User: The target is a MoaD/ThiS family protein from Caldalkalibacillus.

Target sequence: MHIYLRAYGHLEHYLQQGEYAGDDQQWVKLKTDSLSIKSIIRSLGIPDQEVCFLVRNGEFMDWDEQVQEGDRIELIPPIEGG

Starting antibody Fv, numbered sequentially along each chain: VH: QVQLQQSGAELVRPGTSVKISCKASGYPFADLYIGWVKQRPGHGLEWIGDIFAGSGRTNYNEKFKGKATLTADTSSSTAYMQLSSLTSEDSAVYFCATSERLKNYWGQGTTLTVSS VL: DIQMTQSSSSFSVSLGDRTTITCKASEDIRNLVAWFQQKPGNAPRLLISGYNQLATGVPSRFSGSGSGKDYTLSITSLQTEDVATYYCQQTRNYPKTFGGGTKLEIK

Co-folded model of the target and the binder:
């Protein structure tokens, strides 16, 4: 299954390294066997508390929702204030 | 559930350095991102930078590079901000803060006074 | 750096009224705005994240709206505990910049 990830703020660093980092500044294509966005984020080495919002195809996504083939998911950090 | 406790007020002379601490509890420290914010009397809020406690990775506001140095000590669950070459412009209240999804936690603030 | 402008530094409102506080970004921030309340002697308190998501424990009389460069915090049925300074913050790009603040007072 393939999905597309975009990270904002300091989360961009997690997508610019290794095979998961594309040279497309907008989106990184990821092959995954997981349906769990939480598991996918953890597999990228991103701690849970570093992601505040998930936006799937332009709509906010709950953490327990499953991903689908071709989903475009934005990772928004919880760095409000500090 | 996360609690941030900062070190006490500081009165220091220009040209010196100070190190402000921010002790975290109620969540695994190595999983926290700790940010720092400056507030001068009668001024707004300025973001200084942040540090991921588990790795020590930092992001700085360019304005504060060379002024602020952020560190974290996982053995004591404490983040630190060192301010160097102090001037009167550094007199402010400094906050540490961290966030979870839709939850936001701040230290109580540390007042720094740089007096000639 | 993205500048955040709060056009009013202060204004007075009556108890029970609806009020709005505005914030304008120097470039499109794609809804990545937070709103904070701060009372004297206290740390800021998060009210709204992601332009319209209410933070945990914040009363429903607070709401956020906007898009692009223009964002609004709304307070309905104003209460005495809402007397504070309100800040917007963009989290789209580093550095995460704050607006200058808007002080809300009771007539």
């Amino acid at each position: 299954m393939h999905i597309y990830l975009r990270a904002y703020g300091h989360l961009e660093h997690y997508l610019q390294q290794g095979e998961y980092a594309g040279d497309d500044q907008q989106w990184v294509k990821l092959k995954t066997d997981s349906l769990s966005i939480k598991s996918i984020i953890r597999s990228l080495g991103i701690p849970d508390q570093e992601v505040c919002f998930l936006v799937r195809n332009g709509e906010f996504m709950d953490w327990d929702e499953q991903v689908q083939e071709g989903d475009r998911i934005e990772l928004i950090p919880p760095i409000e204030g500090g | 559930q996360v609690q941030l406790q900062q070190s006490g007020a500081e009165l220091v002379r220009p040209g010196t350095s100070v190190k402000i601490s921010c002790k975290a509890s109620g969540y695994p420290f190595a999983d926290l991102y700790i940010g720092w914010v400056k507030q001068r009397p009668g001024h707004g809020l300025e973001w200084i930078g942040d540090i991921f406690a588990g790795s020590g990775r930092t992001n700085y506001n360019e304005k504060f590079k060379g002024k602020a140095t952020l560190t974290a000590d996982t053995s004591s669950s404490t983040a630190y901000m060192q301010l160097s070459s102090l001037t009167s412009e550094d007199s402010a209240v400094y906050f540490c803060a961290t966030s979870e999804r839709l939850k936001n936690y701040w230290g109580q603030g540390t007042t720094l006074t740089v007096s000639s | 750096d993205i500048q955040m402008t709060q056009s009013s530094s202060s204004f007075s409102v009556s108890l029970g009224d609806r009020t709005t506080i505005t914030c304008k970004a120097s470039e499109d921030i794609r809804n990545l705005v937070a709103w904070f309340q701060q009372k004297p002697g206290n740390a800021p308190r998060l009210l709204i994240s992601g332009y319209n998501q209410l933070a945990t424990g914040v009363p429903s009389r607070f709401s956020g709206s906007g898009s692009g460069k223009d964002y609004t915090l709304s307070i309905t049925s104003l209460q005495t505990e809402d007397v504070a300074t309100y800040y917007c913050q963009q989290t789209r790009n580093y550095p995460k910049t704050f607006g200058g603040g808007t002080k809300l007072e009771i007539k």

All structures and binding effects here are computed, with no experimental measurement behind them.

What does heavy S99R do?

Model: It ranks lower than the start. Neither Ser99 nor Arg99 in CDR-H3 gives a reliably placed complex, so contacts cannot explain the drop. The starting design remains the template, the best so far on which each step builds.

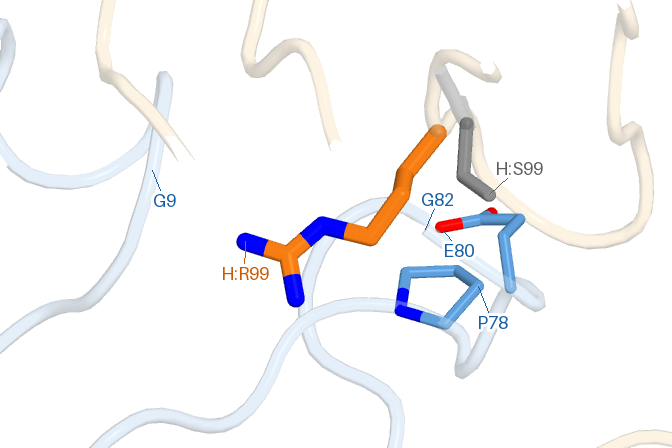
Heavy S99R with the old binder laid onto the new pose, the old side chain gray, the new one orange and target Gly9, Pro78, Glu80 and Gly82 blue. Dashes in these pictures mark polar contacts in a single prediction; only those that persist from model to model count as bonds in the text.

User: What about light G50Y + K96Y?

Model: The modelled interface improves greatly, and the pair enters the template. The antibody now takes a well-defined position, with Tyr50 in CDR-L2 lying against target Phe53, Val55, Phe60 and Ile76. Tyr96 in CDR-L3 only grazes target Gly9 and His10. An aromatic ring suits that hydrophobic strand surface, which glycine has no side chain to cover. Tyr50 therefore looks the likelier contributor, though neither substitution is tested alone.

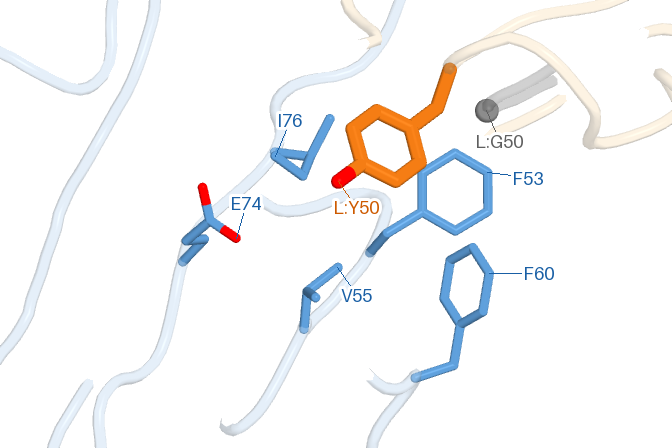
Light G50Y with target Phe53, Val55, Phe60, Glu74 and Ile76.

User: How does heavy D50R + S99T compare?

Model: Computed binding goes down. Asp50 in CDR-H2 has no lasting contact, whereas Arg50 rests on target His10 and forms a salt bridge with Glu80. Thr99 keeps serine's contact with target Pro78 and adds a hydrogen bond to the Ile79 backbone. Heavy Tyr33 also gains one to target Glu50. These apparent gains leave the decline unexplained, and the template stays.

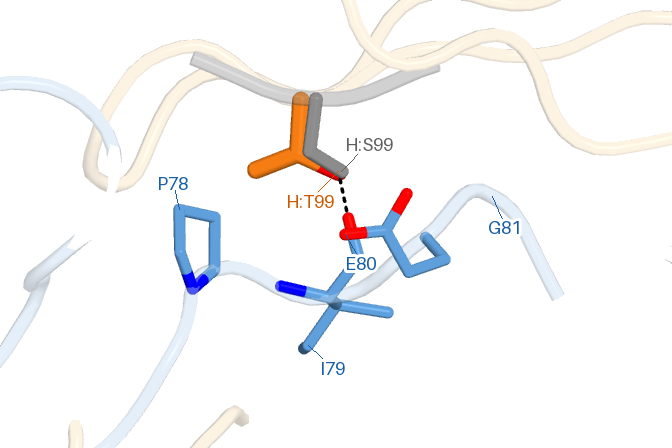
Heavy S99T with target Pro78, Ile79, Glu80 and Gly81.

User: And heavy R57T + light L32F?

Model: This pair is expected to hurt and is dropped. Arg57 in CDR-H2 leans on target His13, a contact the shorter threonine loses. Phe32 in CDR-L1 covers target Tyr8 and Ile76 just as leucine does, while light Ser49 picks up target Phe53. Losing His13 may be the cost, but the substitutions cannot be separated.

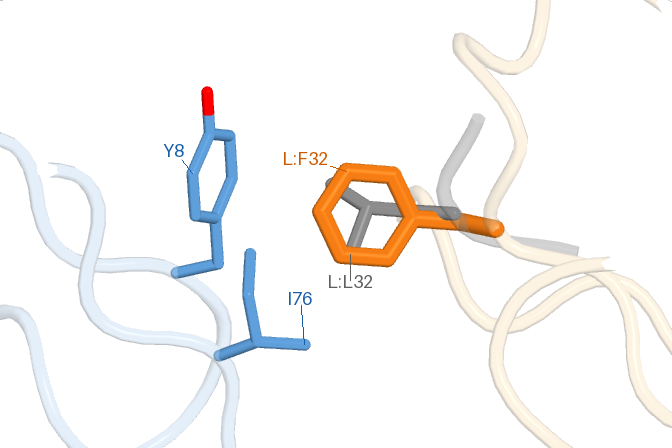
Light L32F with target Tyr8 and Ile76.

User: What happens with heavy S99W?

Model: The design ranks far lower, so serine stays. Ser99 sits against Pro78 in the target's C-terminal tail, and with tryptophan there the complex no longer has a dependable arrangement. The bulky indole probably cannot fit beside the tail.

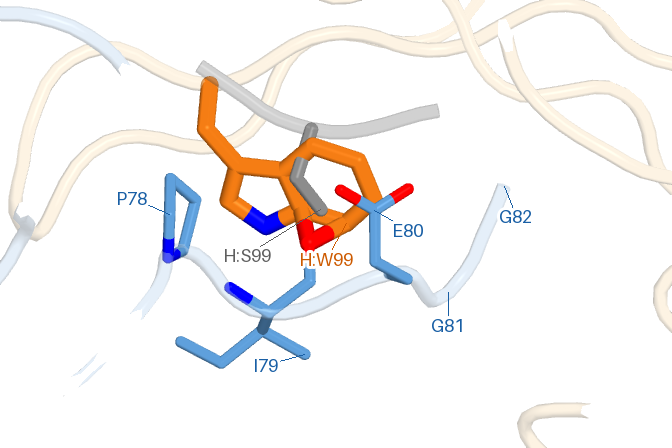
Heavy S99W with target Pro78 through Gly82.

User: How does heavy G35T + light A34I fare?

Model: The modelled interface deteriorates. Neither original residue touches the target consistently. Thr35 in CDR-H1 hydrogen-bonds to the backbone of target Glu80 and meets Gly81 and Gly82, while Ile34 in CDR-L1 reaches target Ile79. The larger side chains may crowd the tail, though the contacts themselves show no fault. Neither is kept.

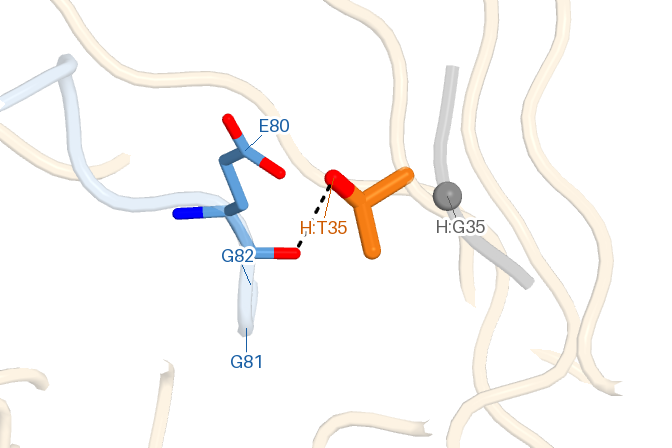
Heavy G35T with target Glu80, Gly81 and Gly82.

User: What is the effect of light Y50P + R92H?

Model: It lowers computed binding, leaving the template unchanged. Pro50 keeps target Phe53 and reaches Ile79, but gives up tyrosine's contacts with Val55, Phe60 and Ile76. In CDR-L3, His92 eases the like-charge encounter between arginine and target Arg6, yet only brushes Tyr8, where arginine packs. Light Tyr51 moves onto target Phe53 and Val55, while heavy Leu102 leaves Phe53. Poorer coverage of the hydrophobic patch is a plausible cause.

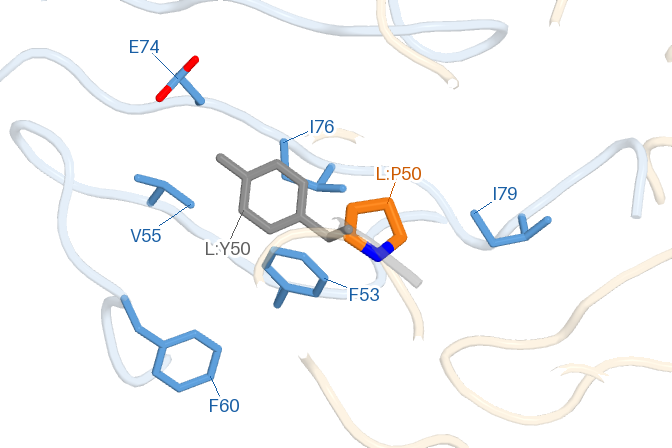
Light Y50P with target Phe53, Val55, Phe60, Glu74, Ile76 and Ile79.

User: What about heavy R57S + light Q53W?

Model: That design ranks lower and is set aside. Ser57 loses arginine's contact with target His13. Trp53 in CDR-L2 lies on target Phe53 and Phe60, which glutamine already reaches. Heavy Tyr33 gains target Pro78, but heavy Leu102 loses Phe53 and light Tyr50 loses Ile76. Either the shorter heavy side chain or disturbance from the large ring could be responsible.

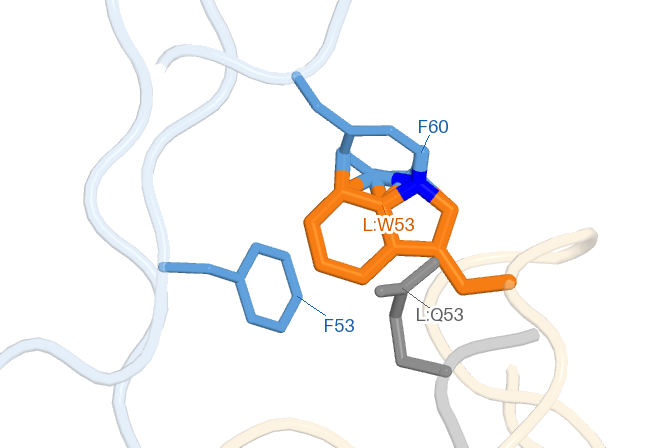
Light Q53W with target Phe53 and Phe60.

User: And heavy T98I + N104W?

Model: These are expected to hurt badly, and neither is carried forward. Thr98 and Asn104 make no persistent target contact, yet replacing them leaves the binding mode uncertain. They may support the shape of CDR-H3, which larger hydrophobic residues could distort.

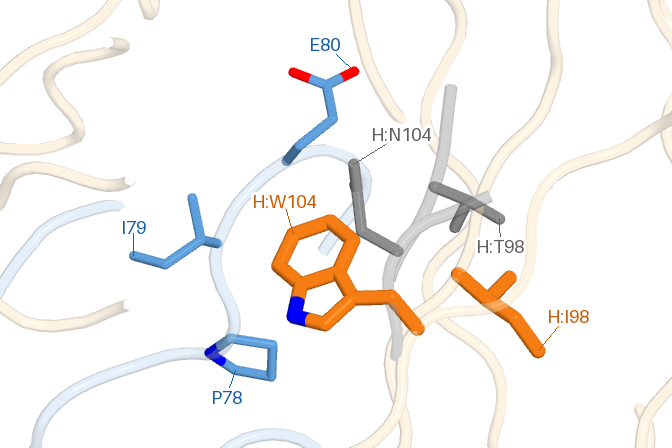
Heavy T98I + N104W with target Pro78, Ile79 and Glu80.

User: What does light A34K do?

Model: Computed binding goes down sharply, so alanine remains. Ala34 has no stable contact in this template, and lysine leaves no convincing placement on the target. Since isoleucine here reaches target Ile79, lysine probably pushes a long, charged side chain into a tight, nonpolar space.

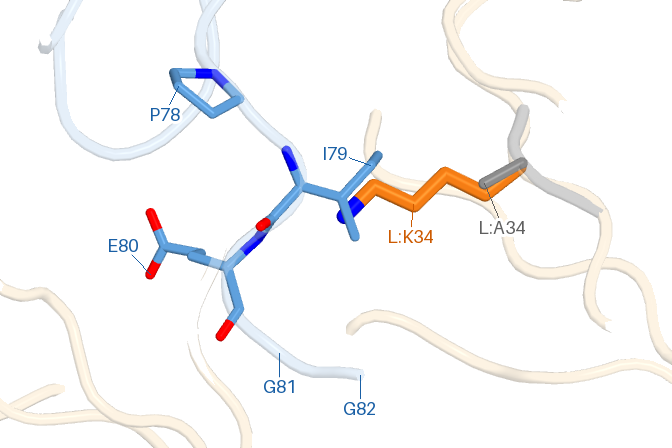
Light A34K, with the variant laid onto the earlier design's pose, beside target Pro78 through Gly82.

User: How about heavy F52Y + light T91Y?

Model: The modelled interface improves, and both join the template. In CDR-L3, Thr91 hardly reaches target Ile79, whereas Tyr91 sits against Pro77 and Ile79, offering a broad ring to these nonpolar residues. Position 52 in CDR-H2 stays peripheral, with tyrosine skimming target Tyr14 and Pro47 as well as Glu50.

Elsewhere, heavy Arg101 gains a hydrogen bond to the target Val51 backbone. Light Tyr94 gains one to the target His10 backbone and settles on Gly9, although light Arg92 leaves target Tyr8. The contacts point toward Tyr91, but the credit belongs to the pair.

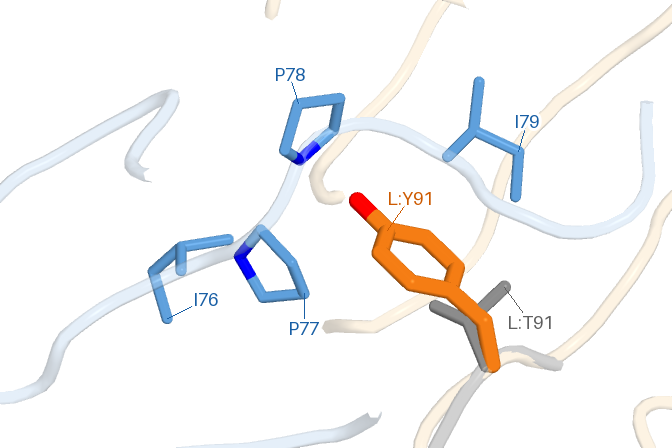
Light T91Y with target Ile76, Pro77, Pro78 and Ile79.

User: What comes of heavy Y33R + D50N?

Model: The result ranks lower and is not kept. Tyr33 in CDR-H1 rests on target His10 and Glu50. Arg33 hydrogen-bonds to His10 and forms salt bridges with Glu50 and Glu80, while Asn50 replaces aspartate's like-charge approach to Glu80 with a hydrogen bond.

The light chain's contacts shift too. Its Arg92 gains target Tyr8 and Glu12, and its Leu32 trades target Ile76 for Pro77, but its Arg30 and Tyr94 lose their packing on target Arg6 and Gly9, respectively. Better charge pairing may come at the expense of overall fit.

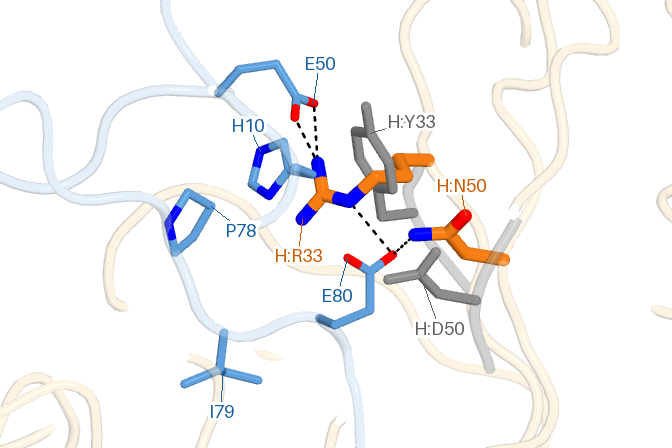
Heavy Y33R + D50N with target His10, Glu50, Pro78, Ile79 and Glu80.

User: And light Q89I?

Model: Computed binding goes up, and Ile89 becomes part of the template. Glutamine at this CDR-L3 position makes only glancing contact with target Ile79, while isoleucine packs against it. Light Tyr96 also closes onto Ile79, and light Arg92 regains target Tyr8. This substitution comes alone, so the gain is its own, probably because replacing a polar amide gives Ile79 a more hydrophobic pocket.

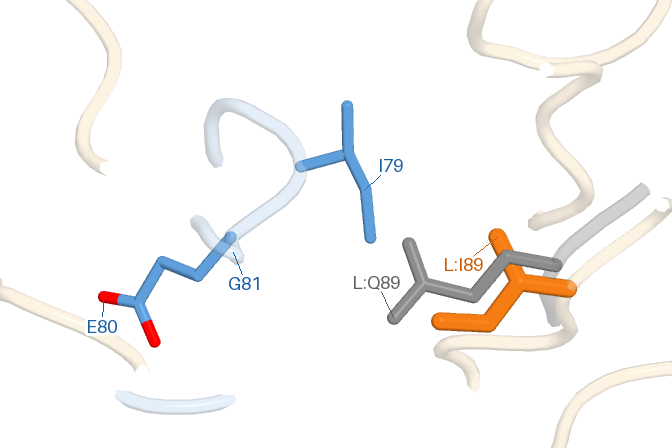
Light Q89I with target Ile79, Glu80 and Gly81.

User: What does heavy Y33R + S99L give?

Model: The modelled interface deteriorates severely, and the template holds. Tyr33 now spans target His10, Glu50 and Glu80. Arginine bonds to His10 and Glu80 but loses Glu50. Leu99 touches target Ile79 and Glu80, yet has no hydroxyl and loses the hydrogen bond Ser99 now makes to the Ile79 backbone. Heavy Arg57 gains a hydrogen bond to target His13, but heavy Leu102 leaves Cys52 and light Tyr94 loses its bond to the His10 backbone. Either substitution could be at fault.

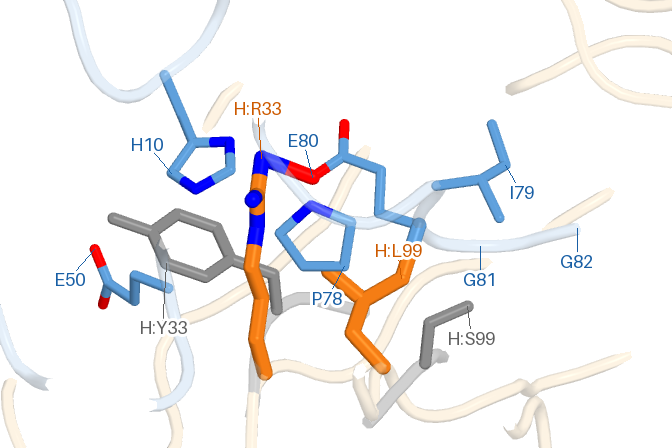
Heavy Y33R + S99L with target His10, Glu50 and Pro78 through Gly82.

User: What about heavy Y33R alone?

Model: It ranks far lower, so tyrosine stays. Arg33 forms salt bridges with target Glu50 and Glu80 and a hydrogen bond to His10, and heavy Asp31 and Arg101 gain contacts. However, light Tyr94 loses target Gly9 and the His10 backbone, and light Leu32 slips from target Ile76 to Pro77. The flat ring seems to seat the target better than a flexible charge does. Arginine alone could thus account for the previous step's decline, leaving leucine's effect uncertain.

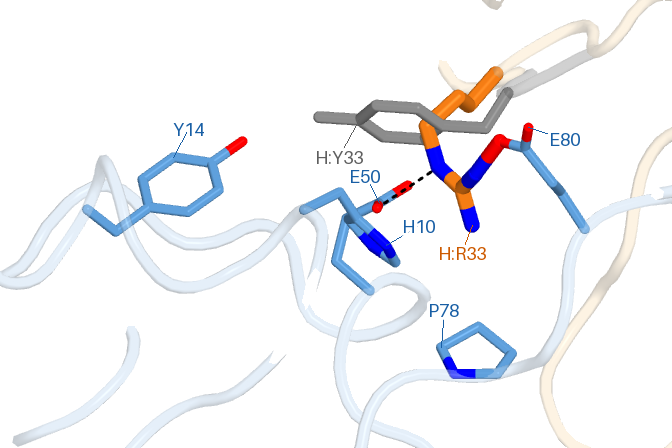
Heavy Y33R with target His10, Tyr14, Glu50, Pro78 and Glu80.

User: And heavy R57N + light Y94L?

Model: The pair is expected to hurt and is not adopted. Asn57 loses target His13, as threonine and serine do. Leu94 in CDR-L3 gives up tyrosine's packing on target Gly9 and its hydrogen bond to the His10 backbone. Heavy Arg101 gains target Trp63, but light Leu32 and Tyr96 lose Ile76 and Ile79, respectively. Both replacements withdraw from the same stretch of the target, and their costs cannot be told apart.

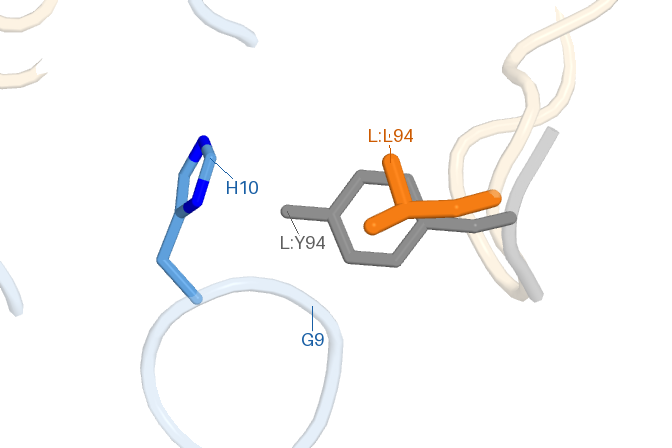
Light Y94L with target Gly9 and His10.

User: Which design comes out best, and what does this target want?

Model: The best carries heavy F52Y and light G50Y + Q89I + T91Y + K96Y. It ranks far higher than the start and has a confidently predicted interface.

Final sequence: VH: QVQLQQSGAELVRPGTSVKISCKASGYPFADLYIGWVKQRPGHGLEWIGDIYAGSGRTNYNEKFKGKATLTADTSSSTAYMQLSSLTSEDSAVYFCATSERLKNYWGQGTTLTVSS VL: DIQMTQSSSSFSVSLGDRTTITCKASEDIRNLVAWFQQKPGNAPRLLISYYNQLATGVPSRFSGSGSGKDYTLSITSLQTEDVATYYCIQYRNYPYTFGGGTKLEIK

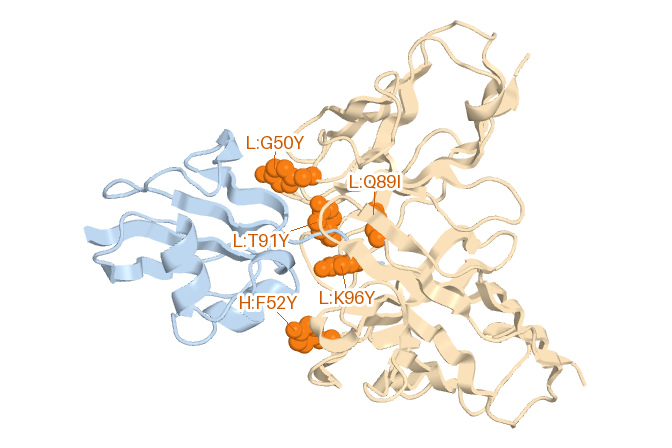
The whole final complex, with the target pale blue, the binder pale orange and side chains that differ from the start as orange spheres.

The predictions favor covering two nonpolar sites. The target's Phe53, Val55, Phe60 and Ile76 patch suits an aromatic residue at light 50, supported by light Leu32 and Gln53 and heavy Leu102. Target Ile79 suits a hydrophobic pocket of light Ile89, Tyr91 and Tyr96, completed by Ala34, Phe36 and Leu46.

Around these sites, they favor tyrosines at heavy 33 and light 94 by target His10, and a small serine at heavy 99 that bonds to the tail's backbone. Heavy Arg101 bonds to the backbone of target Asp48 and Val51, and light Arg30 pairs with target Glu74. A long arginine at heavy 57 reaches target His13, though its replacements are only tested in pairs.

They argue against bulk at heavy 99, lysine at light 34, arginine at heavy 33 and enlarging heavy 98 and 104 together. Added salt bridges to target Glu50 and Glu80 bring no predicted gain in these steps, so close nonpolar packing around the tail is the better-supported choice.